The target is an HTH-type transcriptional regulator from Corynebacterium vitaeruminis.

Target sequence: MMETQTTPTNRHPNPATVTDSPLPAAFSFNEQDEALPLQDLLGLFHALDSQIRIHIIDLLSQRDHYVFELVEILGSSQPLVSQHLRVLKNSGLIDSSRVGRQVTYRLAQPEVLPLIATARNILRSINEQRKEV

Starting minibinder: MTLKEFEEKLAGINLKEASEEEMKEVIQLFFDAVDKDGEDPEKAAEIFEESLAKGGVSAEKKQEFYDVMPEMVFKPDNQ

In silico complex, binder last:
């Protein structure tokens, strides 16, 4: 696991100092950013809104797979797996190649992995707040 | 296309003797049903599987459908 070491900061969170933190630039949903329309962002999240598709992404993060391997591992029917592969491919997250008469899939956008990891960190924070009853 | 329309269209095709072109048509109907009314891809997949069984499709012919299906997802330029 590669770890980026950040300088540990001892903070009293202060609204006046928040602007100096390493927060990303202001996130905005406006039409002036037409290079990345909101509808395309929603399509990306739709592609991730499936337990099977997250599992496929995890498998492809480890190595490329033939369709038959995914069918066997997932324990799902081939039409269902093929439908999920089509959704992921149409979103641009995975790609395919021919090997003889077989088709393999690969993870085309590995940056989806830190996205999912960040989402899990958010869930951990939410769950820690809920434990404080 | 609705799942009912998909099922009706499959009932009109001689699945056990489908040519490669007819198999591609059936698979495209499946994807169209999922894309358009895609609320229940599991049900669409069940209809596909049940239609093959009701059509008397042999294990070998069923494998032919399954061999064609990944190639249709593969289409590099999508036309």
């Amino acid at each position: 696991m590669m770890e980026t070491q950040t300088t540990p900061t001892n903070r009293h969170p202060n609204p006046a100092t928040v602007t100096d933190s390493p927060l990303p630039a202001a996130f905005s949903f406006n039409e002036q950013d037409e290079a990345l329309p909101l509808q395309d962002l929603l399509g990306l999240f739709h592609a991730l809104d499936s337990q099977i598709r997250i599992h496929i992404i995890d498998l492809l993060s480890q190595r490329d797979h033939y369709v038959f391997e995914l069918v066997e591992i997932l324990g799902s029917s081939q039409p269902l797996v093929s439908q999920h592969l089509r959704v992921l491919k149409n979103s641009g997250l995975i790609d395919s190649s021919r090997v003889g008469r077989q088709v393999t899939y690969r993870l085309a956008q590995p940056e989806v992995l830190p996205l999912i990891a960040t989402a899990r960190n958010i869930l951990r924070s939410i769950n820690e707040q809920r434990k404080e009853v | 296309m609705t799942l009912k329309e998909f099922e009706e269209k499959l009932a009109g095709i001689n699945l056990k003797e489908a040519s490669e072109e007819e198999m591609k048509e059936v698979i495209q109907l499946f994807f169209d049903a999922v894309d358009k009314d895609g609320e229940d891809p599991e049900k669409a997949a069940e209809i596909f599987e049940e239609s093959l069984a009701k059509g008397g499709v042999s294990a070998e012919k069923k494998q032919e459908f399954y061999d064609v299906m990944p190639e249709m997802v593969f289409k590099p330029d999508n036309q």

All structures here are computed, and the effect of each change is inferred from those predictions rather than measured.

## Candidate 1: P41L

The binder's Pro41, at the start of helix 3, rests against the target's Gln83. Applied to the starting design, our first reference, P41L is predicted to be detrimental to binding. Leucine reaches Leu80 as well as Gln83, but elsewhere the binder loses its Asp35 salt bridge to Arg86, its Tyr66 backbone hydrogen bond with Gln78 and its Val73 contact with Tyr105. Proline may be helping to set the helix in place.

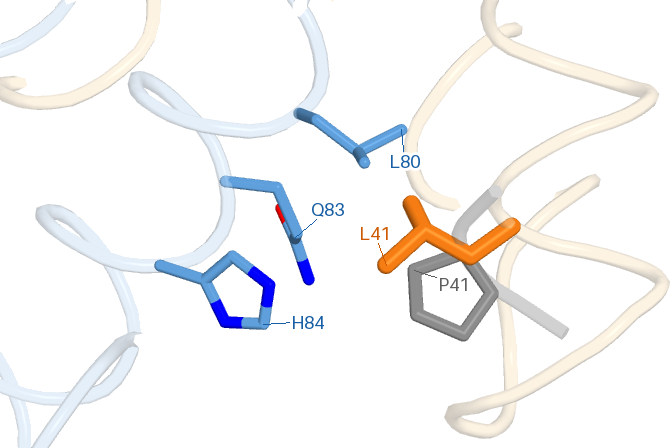
P41L beside target Leu80, Gln83 and His84, with the old side chain gray, the new one orange and target residues blue. Only one of the repeated predictions is pictured each time, with dashes for its possible hydrogen bonds; the description keeps to bonds found in a majority of the models.

## Candidate 2: F48K

Phe48, in binder helix 3, lies against the target's Pro79. Predicted binding strength for F48K seems far lower than for the reference. The variant has no reliable placement on the target. Aromatic rings sit well against proline, and a flexible, charged lysine is probably a poor substitute.

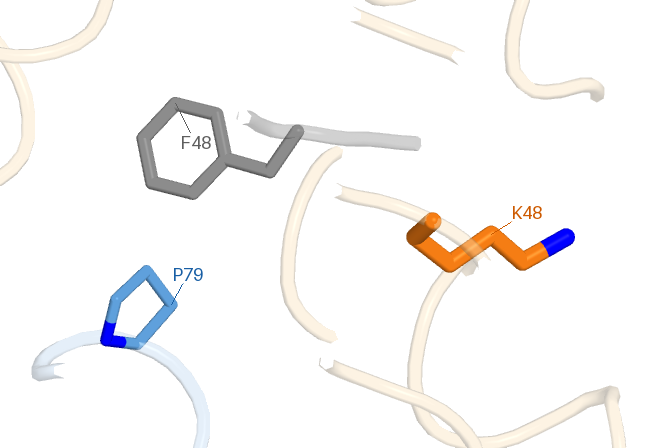
F48K near target Pro79, with the variant laid onto the earlier design's pose.

## Candidate 3: D35E

Asp35, in binder helix 2, forms a salt bridge with the target's Arg86. Engineered into the reference, D35E greatly tightens predicted binding. Glutamate keeps the bridge and also lies along the arginine, while the binder's Met72 gains a backbone hydrogen bond with it. The extra methylene likely lets the charges meet more comfortably, outweighing contacts that binder Pro70 and Phe74 give up. This becomes the reference.

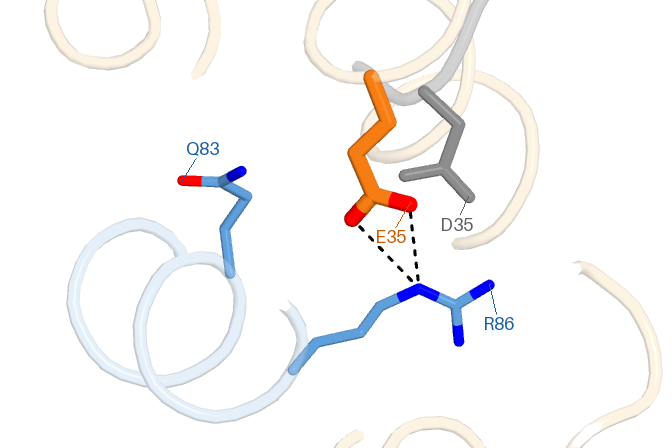
D35E with target Gln83 and Arg86.

## Candidate 4: K75E

Lys75, in binder helix 4, only grazes the target's Arg86. Honestly, K75E looks like a step backward in the prediction. The glutamate brushes the target's Arg98 without forming a salt bridge. An acid near arginines sounds attractive, but these faint contacts don't explain the loss.

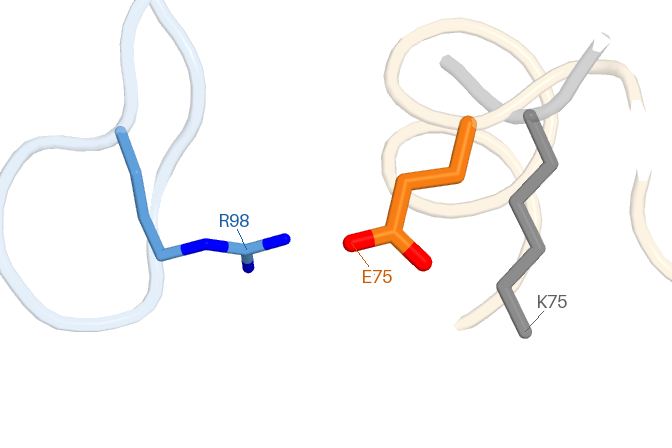
K75E near target Arg98.

## Candidate 5: V73I

The binder's Val73, in helix 4, nestles among the target's Ser82, Leu85, Arg86 and Tyr105. Applied to this binder, V73I is predicted to be strongly detrimental. Isoleucine keeps Ser82 and Tyr105 but loses Leu85 and Arg86. The site seems tight enough that one extra carbon stops the side chain from seating fully.

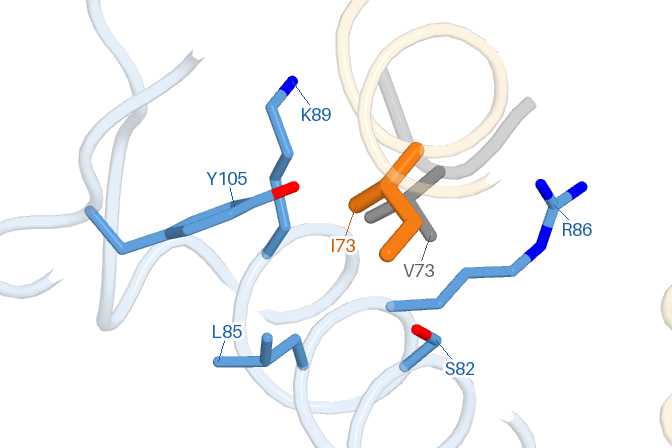
V73I among target Ser82, Leu85, Arg86, Lys89 and Tyr105.

## Candidate 6: E46K

Glu46, in binder helix 3, has no lasting contact with the target. Computed binding strength for E46K seems much lower than for the reference. Lysine makes no lasting contact either, and binder Pro70 even regains the target's Val67, so contacts offer no explanation. Reversing the charge might disturb the binder's own helix or disfavor a target face rich in basic residues.

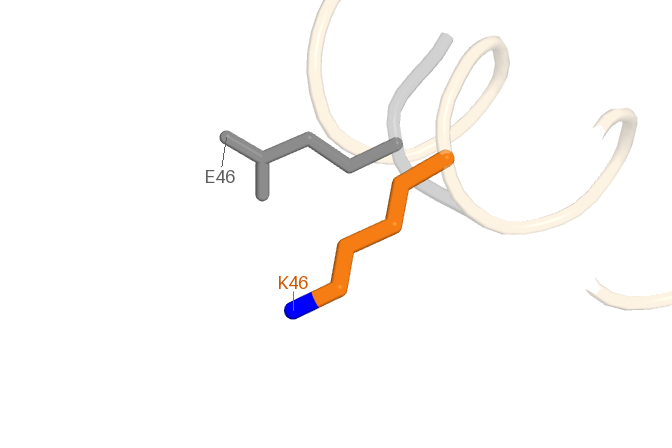
E46K, with no target residue close enough to be drawn.

## Candidate 7: P41L with Glu35 present

In the current reference, binder Pro41 only skims the target's Leu80, Gln83 and His84. Engineered into this background, P41L loosens predicted binding sharply. Leucine presses against all of them, and the binder's Ala45 and Pro70 gain contacts too. More contact evidently need not mean a better design, and proline's backbone rigidity may matter more.

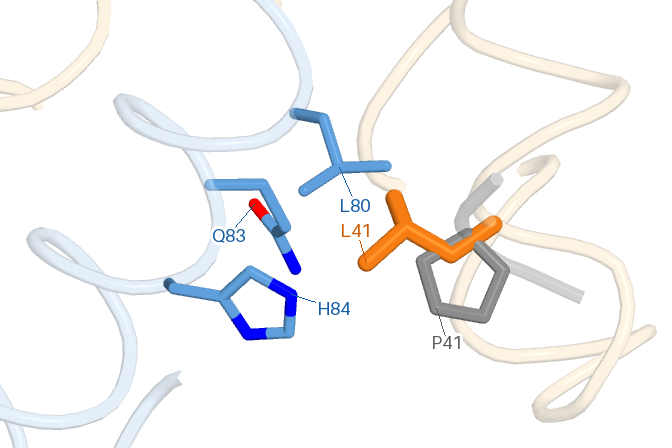
P41L with target Leu80, Gln83 and His84.

## Candidate 8: N78E

The binder's Asn78 sits in the terminal loop, without any steady hold on the target. Honestly, N78E looks like a wash for predicted binding. Glutamate finds no partner either, as you might expect of a loose tail. The reference keeps asparagine.

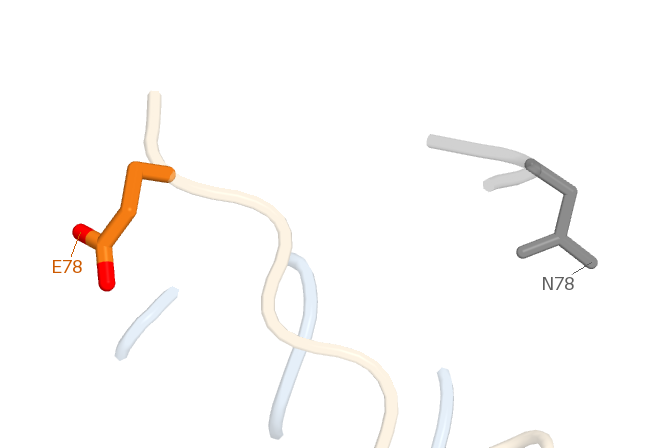
N78E, with the old binder laid onto the new pose and no target residue close enough to be drawn.

## Candidate 9: F31E, P70I and F74T

Phe31, in binder helix 2, leans on the target's Gln83 and Arg86. In helix 4, Pro70 grazes target Tyr105 and Phe74 rests on target Ser96. Applied together, F31E, P70I and F74T are predicted to be very detrimental.

Glu31 forms a salt bridge with Arg86 but loses Gln83. Ile70 reaches the target's Val67 and Val103, and Thr74 touches Ser96 and Val103, with a backbone hydrogen bond to Lys89. Removing two aromatic rings may cost more than these contacts return, though no change is isolated.

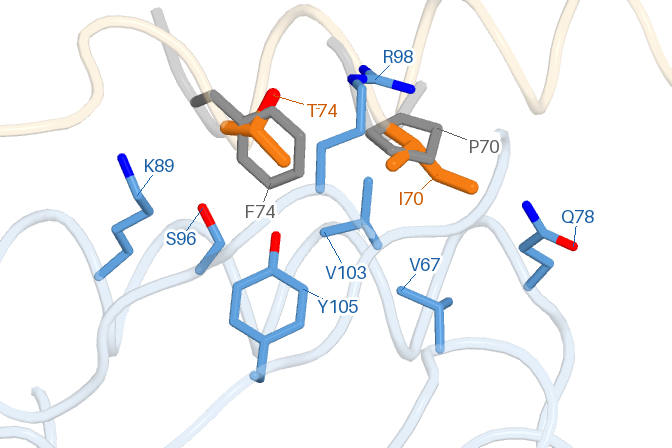
F74T and P70I with target Val67, Gln78, Lys89, Ser96, Arg98, Val103 and Tyr105.

## Candidate 10: P41T

Binder Pro41 again starts out lightly touching the target's Leu80, Gln83 and His84. Modelled binding strength for P41T seems lower than for the reference. Threonine settles against Leu80 and Gln83, and other contacts appear, but binder Met72 loses its hydrogen bond with Arg86. Even a small polar replacement falls short, which suggests that leucine's bulk is not the whole problem.

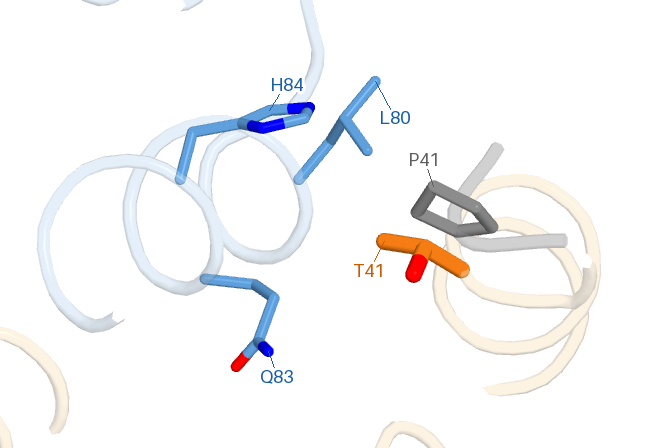
P41T with target Leu80, Gln83 and His84.

## Candidate 11: Y66W

Tyr66, in binder helix 4, covers the target's Gln78 and Pro79 and has a backbone hydrogen bond with Gln78. Engineered into the reference, Y66W greatly loosens predicted binding. Tryptophan still touches both residues, but the hydrogen bond goes, as does binder Glu49's contact with Pro79. The larger ring probably crowds the side chains gathered around that proline.

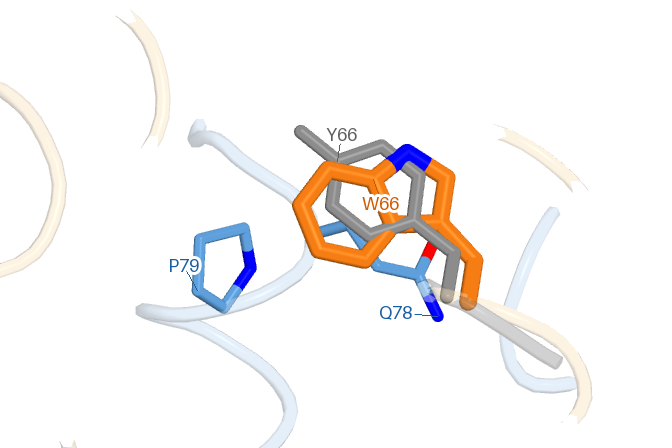
Y66W with target Gln78 and Pro79.

## Candidate 12: F30L, E49K and M72I

The binder's Phe30 (helix 2) touches target Pro79 and Gln83, Glu49 (helix 3) touches Pro79, and Met72 (helix 4) has a backbone hydrogen bond with Arg86. Honestly, combining F30L, E49K and M72I looks like a big step backward in the prediction.

Leu30 no longer reaches Pro79, and binder Val34 loses Gln83. Lys49 keeps Pro79 and adds Ser77, while Ile72 preserves the hydrogen bond. Thinner aromatic cover over Pro79 is a plausible cause, but so is the charge reversal.

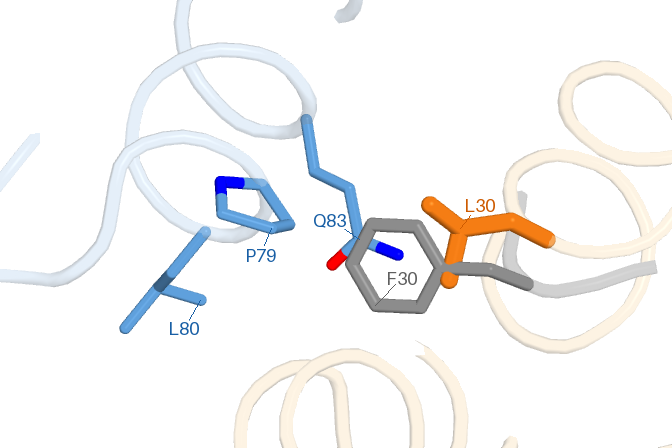
F30L with target Pro79, Leu80 and Gln83.

## Candidate 13: F31L, M69F and M72D

Binder Phe31 lies on the target's Gln83 and Arg86, Met69 in helix 4 meets Pro79 and Ser82, and Met72 hydrogen bonds with Arg86 through the backbone. Applied together, F31L, M69F and M72D are predicted to be severely detrimental. No convincing bound arrangement emerges. A rigid ring may not fit where methionine bends, and aspartate tends to weaken helices, but any of the changes could be responsible.

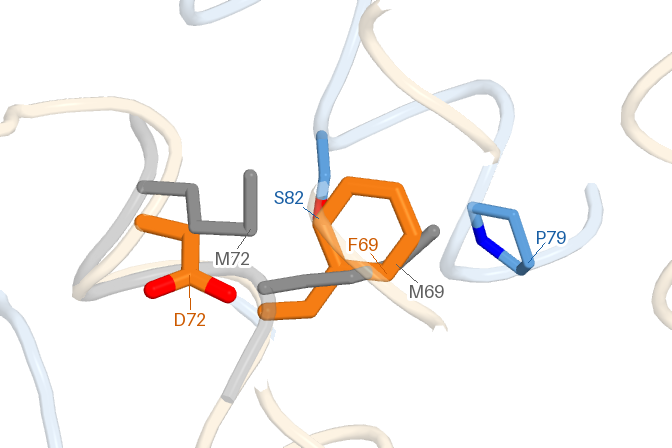
M69F and M72D near target Pro79 and Ser82.

## Candidate 14: A45L, E49V and Y66L

In binder helix 3, Ala45 touches the target's Leu80 and Glu49 touches Pro79, while Tyr66 covers Gln78 and Pro79 from helix 4. Predicted binding strength with A45L, E49V and Y66L seems far lower than for the reference. The binder's position becomes too uncertain to read contacts from. Adding bulk at Ala45 while removing the tyrosine ring could spoil the fit, however hydrophobic the replacements are.

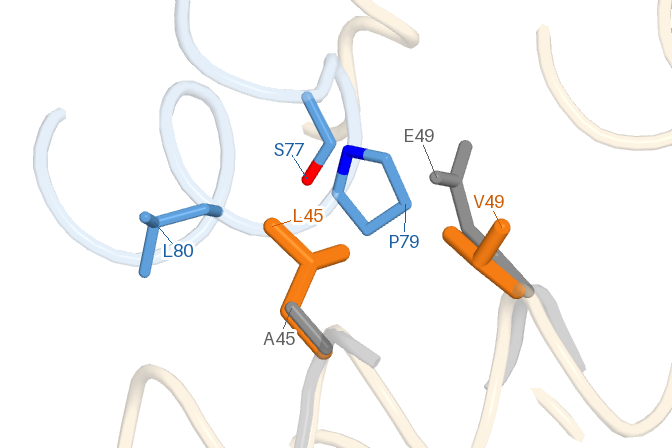
A45L and E49V near target Ser77, Pro79 and Leu80, with the variant laid onto the earlier design's pose.

## Candidate 15: V57A, P70N and K75E

The binder's Val57 lies in a loop with no steady target contact, while Pro70 and Lys75 just brush the target's Tyr105 and Arg86, respectively. Engineered into the reference, V57A, P70N and K75E together tighten predicted binding substantially.

Asn70 touches target Val67 and hydrogen bonds to Gln78 and Ser82, whereas Ala57 and Glu75 make no lasting contact. Binder Glu35 now also reaches Val87, Val73 gains a backbone hydrogen bond with Lys89, and Met72 loses its bond with Arg86.

P70N is the likeliest contributor, since an amide suits these polar partners and removing a proline may relax helix 4. It is never tested alone, however, and K75E by itself is unfavorable. All three changes carry into the new reference, alongside D35E.

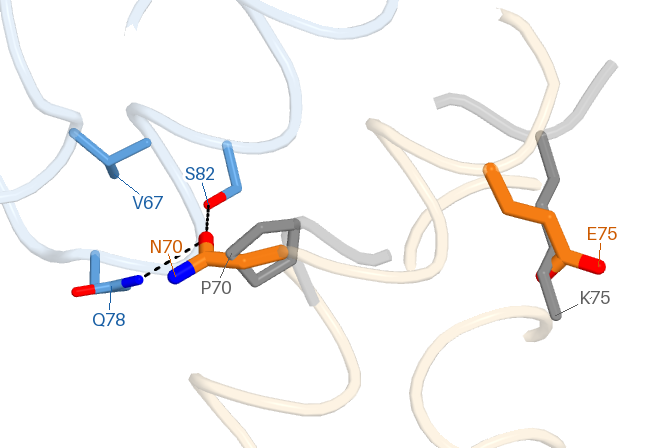
P70N and K75E with target Val67, Gln78 and Ser82.

## Candidate 16: L52M, G56K and V73L

The binder's Leu52 (helix 3) and Gly56 (a loop) have no steady target contacts. Val73 now sits against target Leu85 and Arg86, with its backbone bond to Lys89. Honestly, adding L52M, G56K and V73L looks like a major step backward for predicted binding.

Met52 and Lys56 find no partners. Leu73 trades Leu85 for Tyr105, and binder Glu35, Pro41 and Asn70 each lose contact area. Leucine may push the binder out of place, although the other changes could disturb its fold.

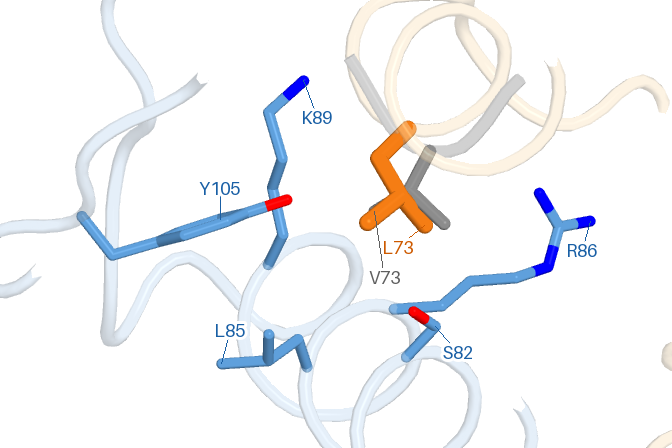
V73L among target Ser82, Leu85, Arg86, Lys89 and Tyr105.

## Candidate 17: P41Y, E49D and V73I

Binder Pro41 now rests on the target's His84, Glu49 on Pro79, and Val73 on Leu85 and Arg86. Applied to this binder, P41Y, E49D and V73I are together predicted to be detrimental.

Tyr41 spreads over Gln83, His84 and Val87, and Asp49 keeps Pro79. Ile73 gains Ser82 but loses Leu85, and binder Glu35 no longer lies snugly against Arg86 or Val87. This fits the earlier results at positions 41 and 73, without singling out a cause.

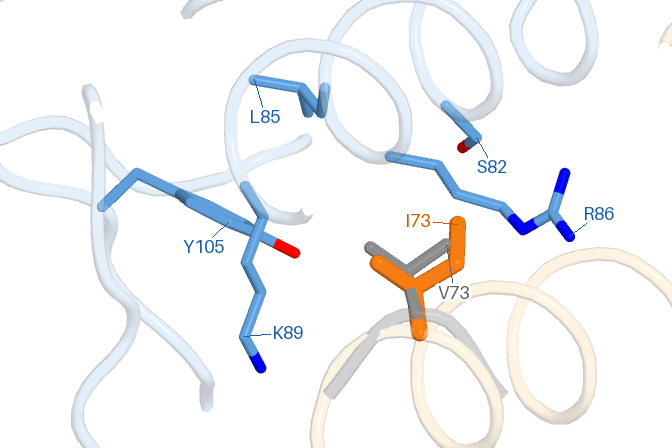
V73I with target Ser82, Leu85, Arg86, Lys89 and Tyr105.

## Candidate 18: V73L

Here the only change is V73L, at the binder residue touching the target's Leu85 and Arg86 and bonding with Lys89. Computed binding strength seems lower than for the reference. Leucine keeps Arg86 and the Lys89 bond and gains Ser82, but it loses Leu85, as every larger replacement here does. Valine probably just fits better. The drop is smaller than in candidate 16, suggesting that L52M, G56K or both add to the cost there.

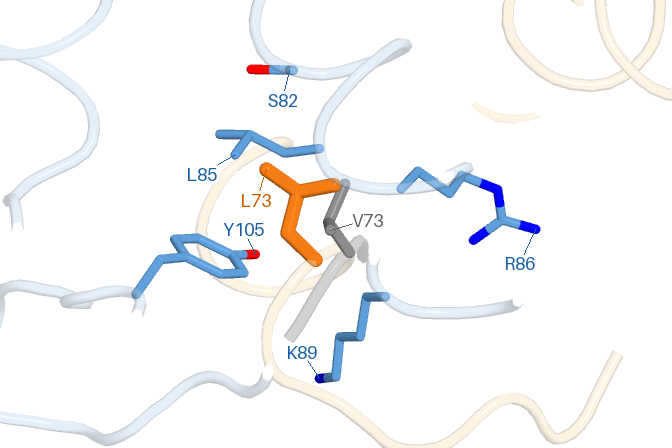
V73L with target Ser82, Leu85, Arg86, Lys89 and Tyr105.

## What this target wants

The best design overall is candidate 15, which carries D35E, V57A, P70N and K75E. It is predicted to bind far better than the starting design, with a confidently modelled interface.

Final sequence: MTLKEFEEKLAGINLKEASEEEMKEVIQLFFDAVEKDGEDPEKAAEIFEESLAKGGASAEKKQEFYDVMNEMVFEPDNQ

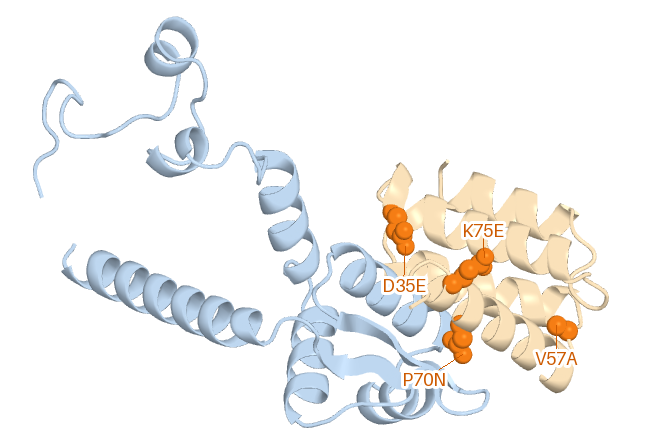
The whole final complex, with the target pale blue, the binder pale orange and side chains that differ from the start as orange spheres.

The predictions favor a close-fitting, largely nonpolar cradle around the target's Pro79, built from binder Phe30, Phe48, Tyr66 and Met69, with Glu49 at its edge. Position 48 appears to need its nonpolar ring, and position 66 prefers tyrosine to tryptophan. Nearby, binder Ala45 and Glu42 meet Leu80, and Phe30, Phe31 and Val34 meet Gln83.

For the target's Arg86, they favor glutamate over aspartate at binder position 35, the only gain tied to a single change. Along helix 4, they favor a compact valine at 73 against target Leu85 and, more tentatively, an asparagine at 70 that hydrogen bonds to Gln78 and Ser82. In the final model, binder Phe74 covers the target's strand residues Ser96, Ser97, Arg98 and Val103, and Glu71 forms a salt bridge with Arg98, though neither position is tested alone.

The predictions argue against enlarging the binder's Val73 or Tyr66, replacing Pro41, or putting lysine at 46 or 48. Every candidate that removes an interface aromatic fares badly, though most carry other changes too. Extra contacts are a poor guide on their own, and the models generally favor side chains that fit without displacing their neighbors.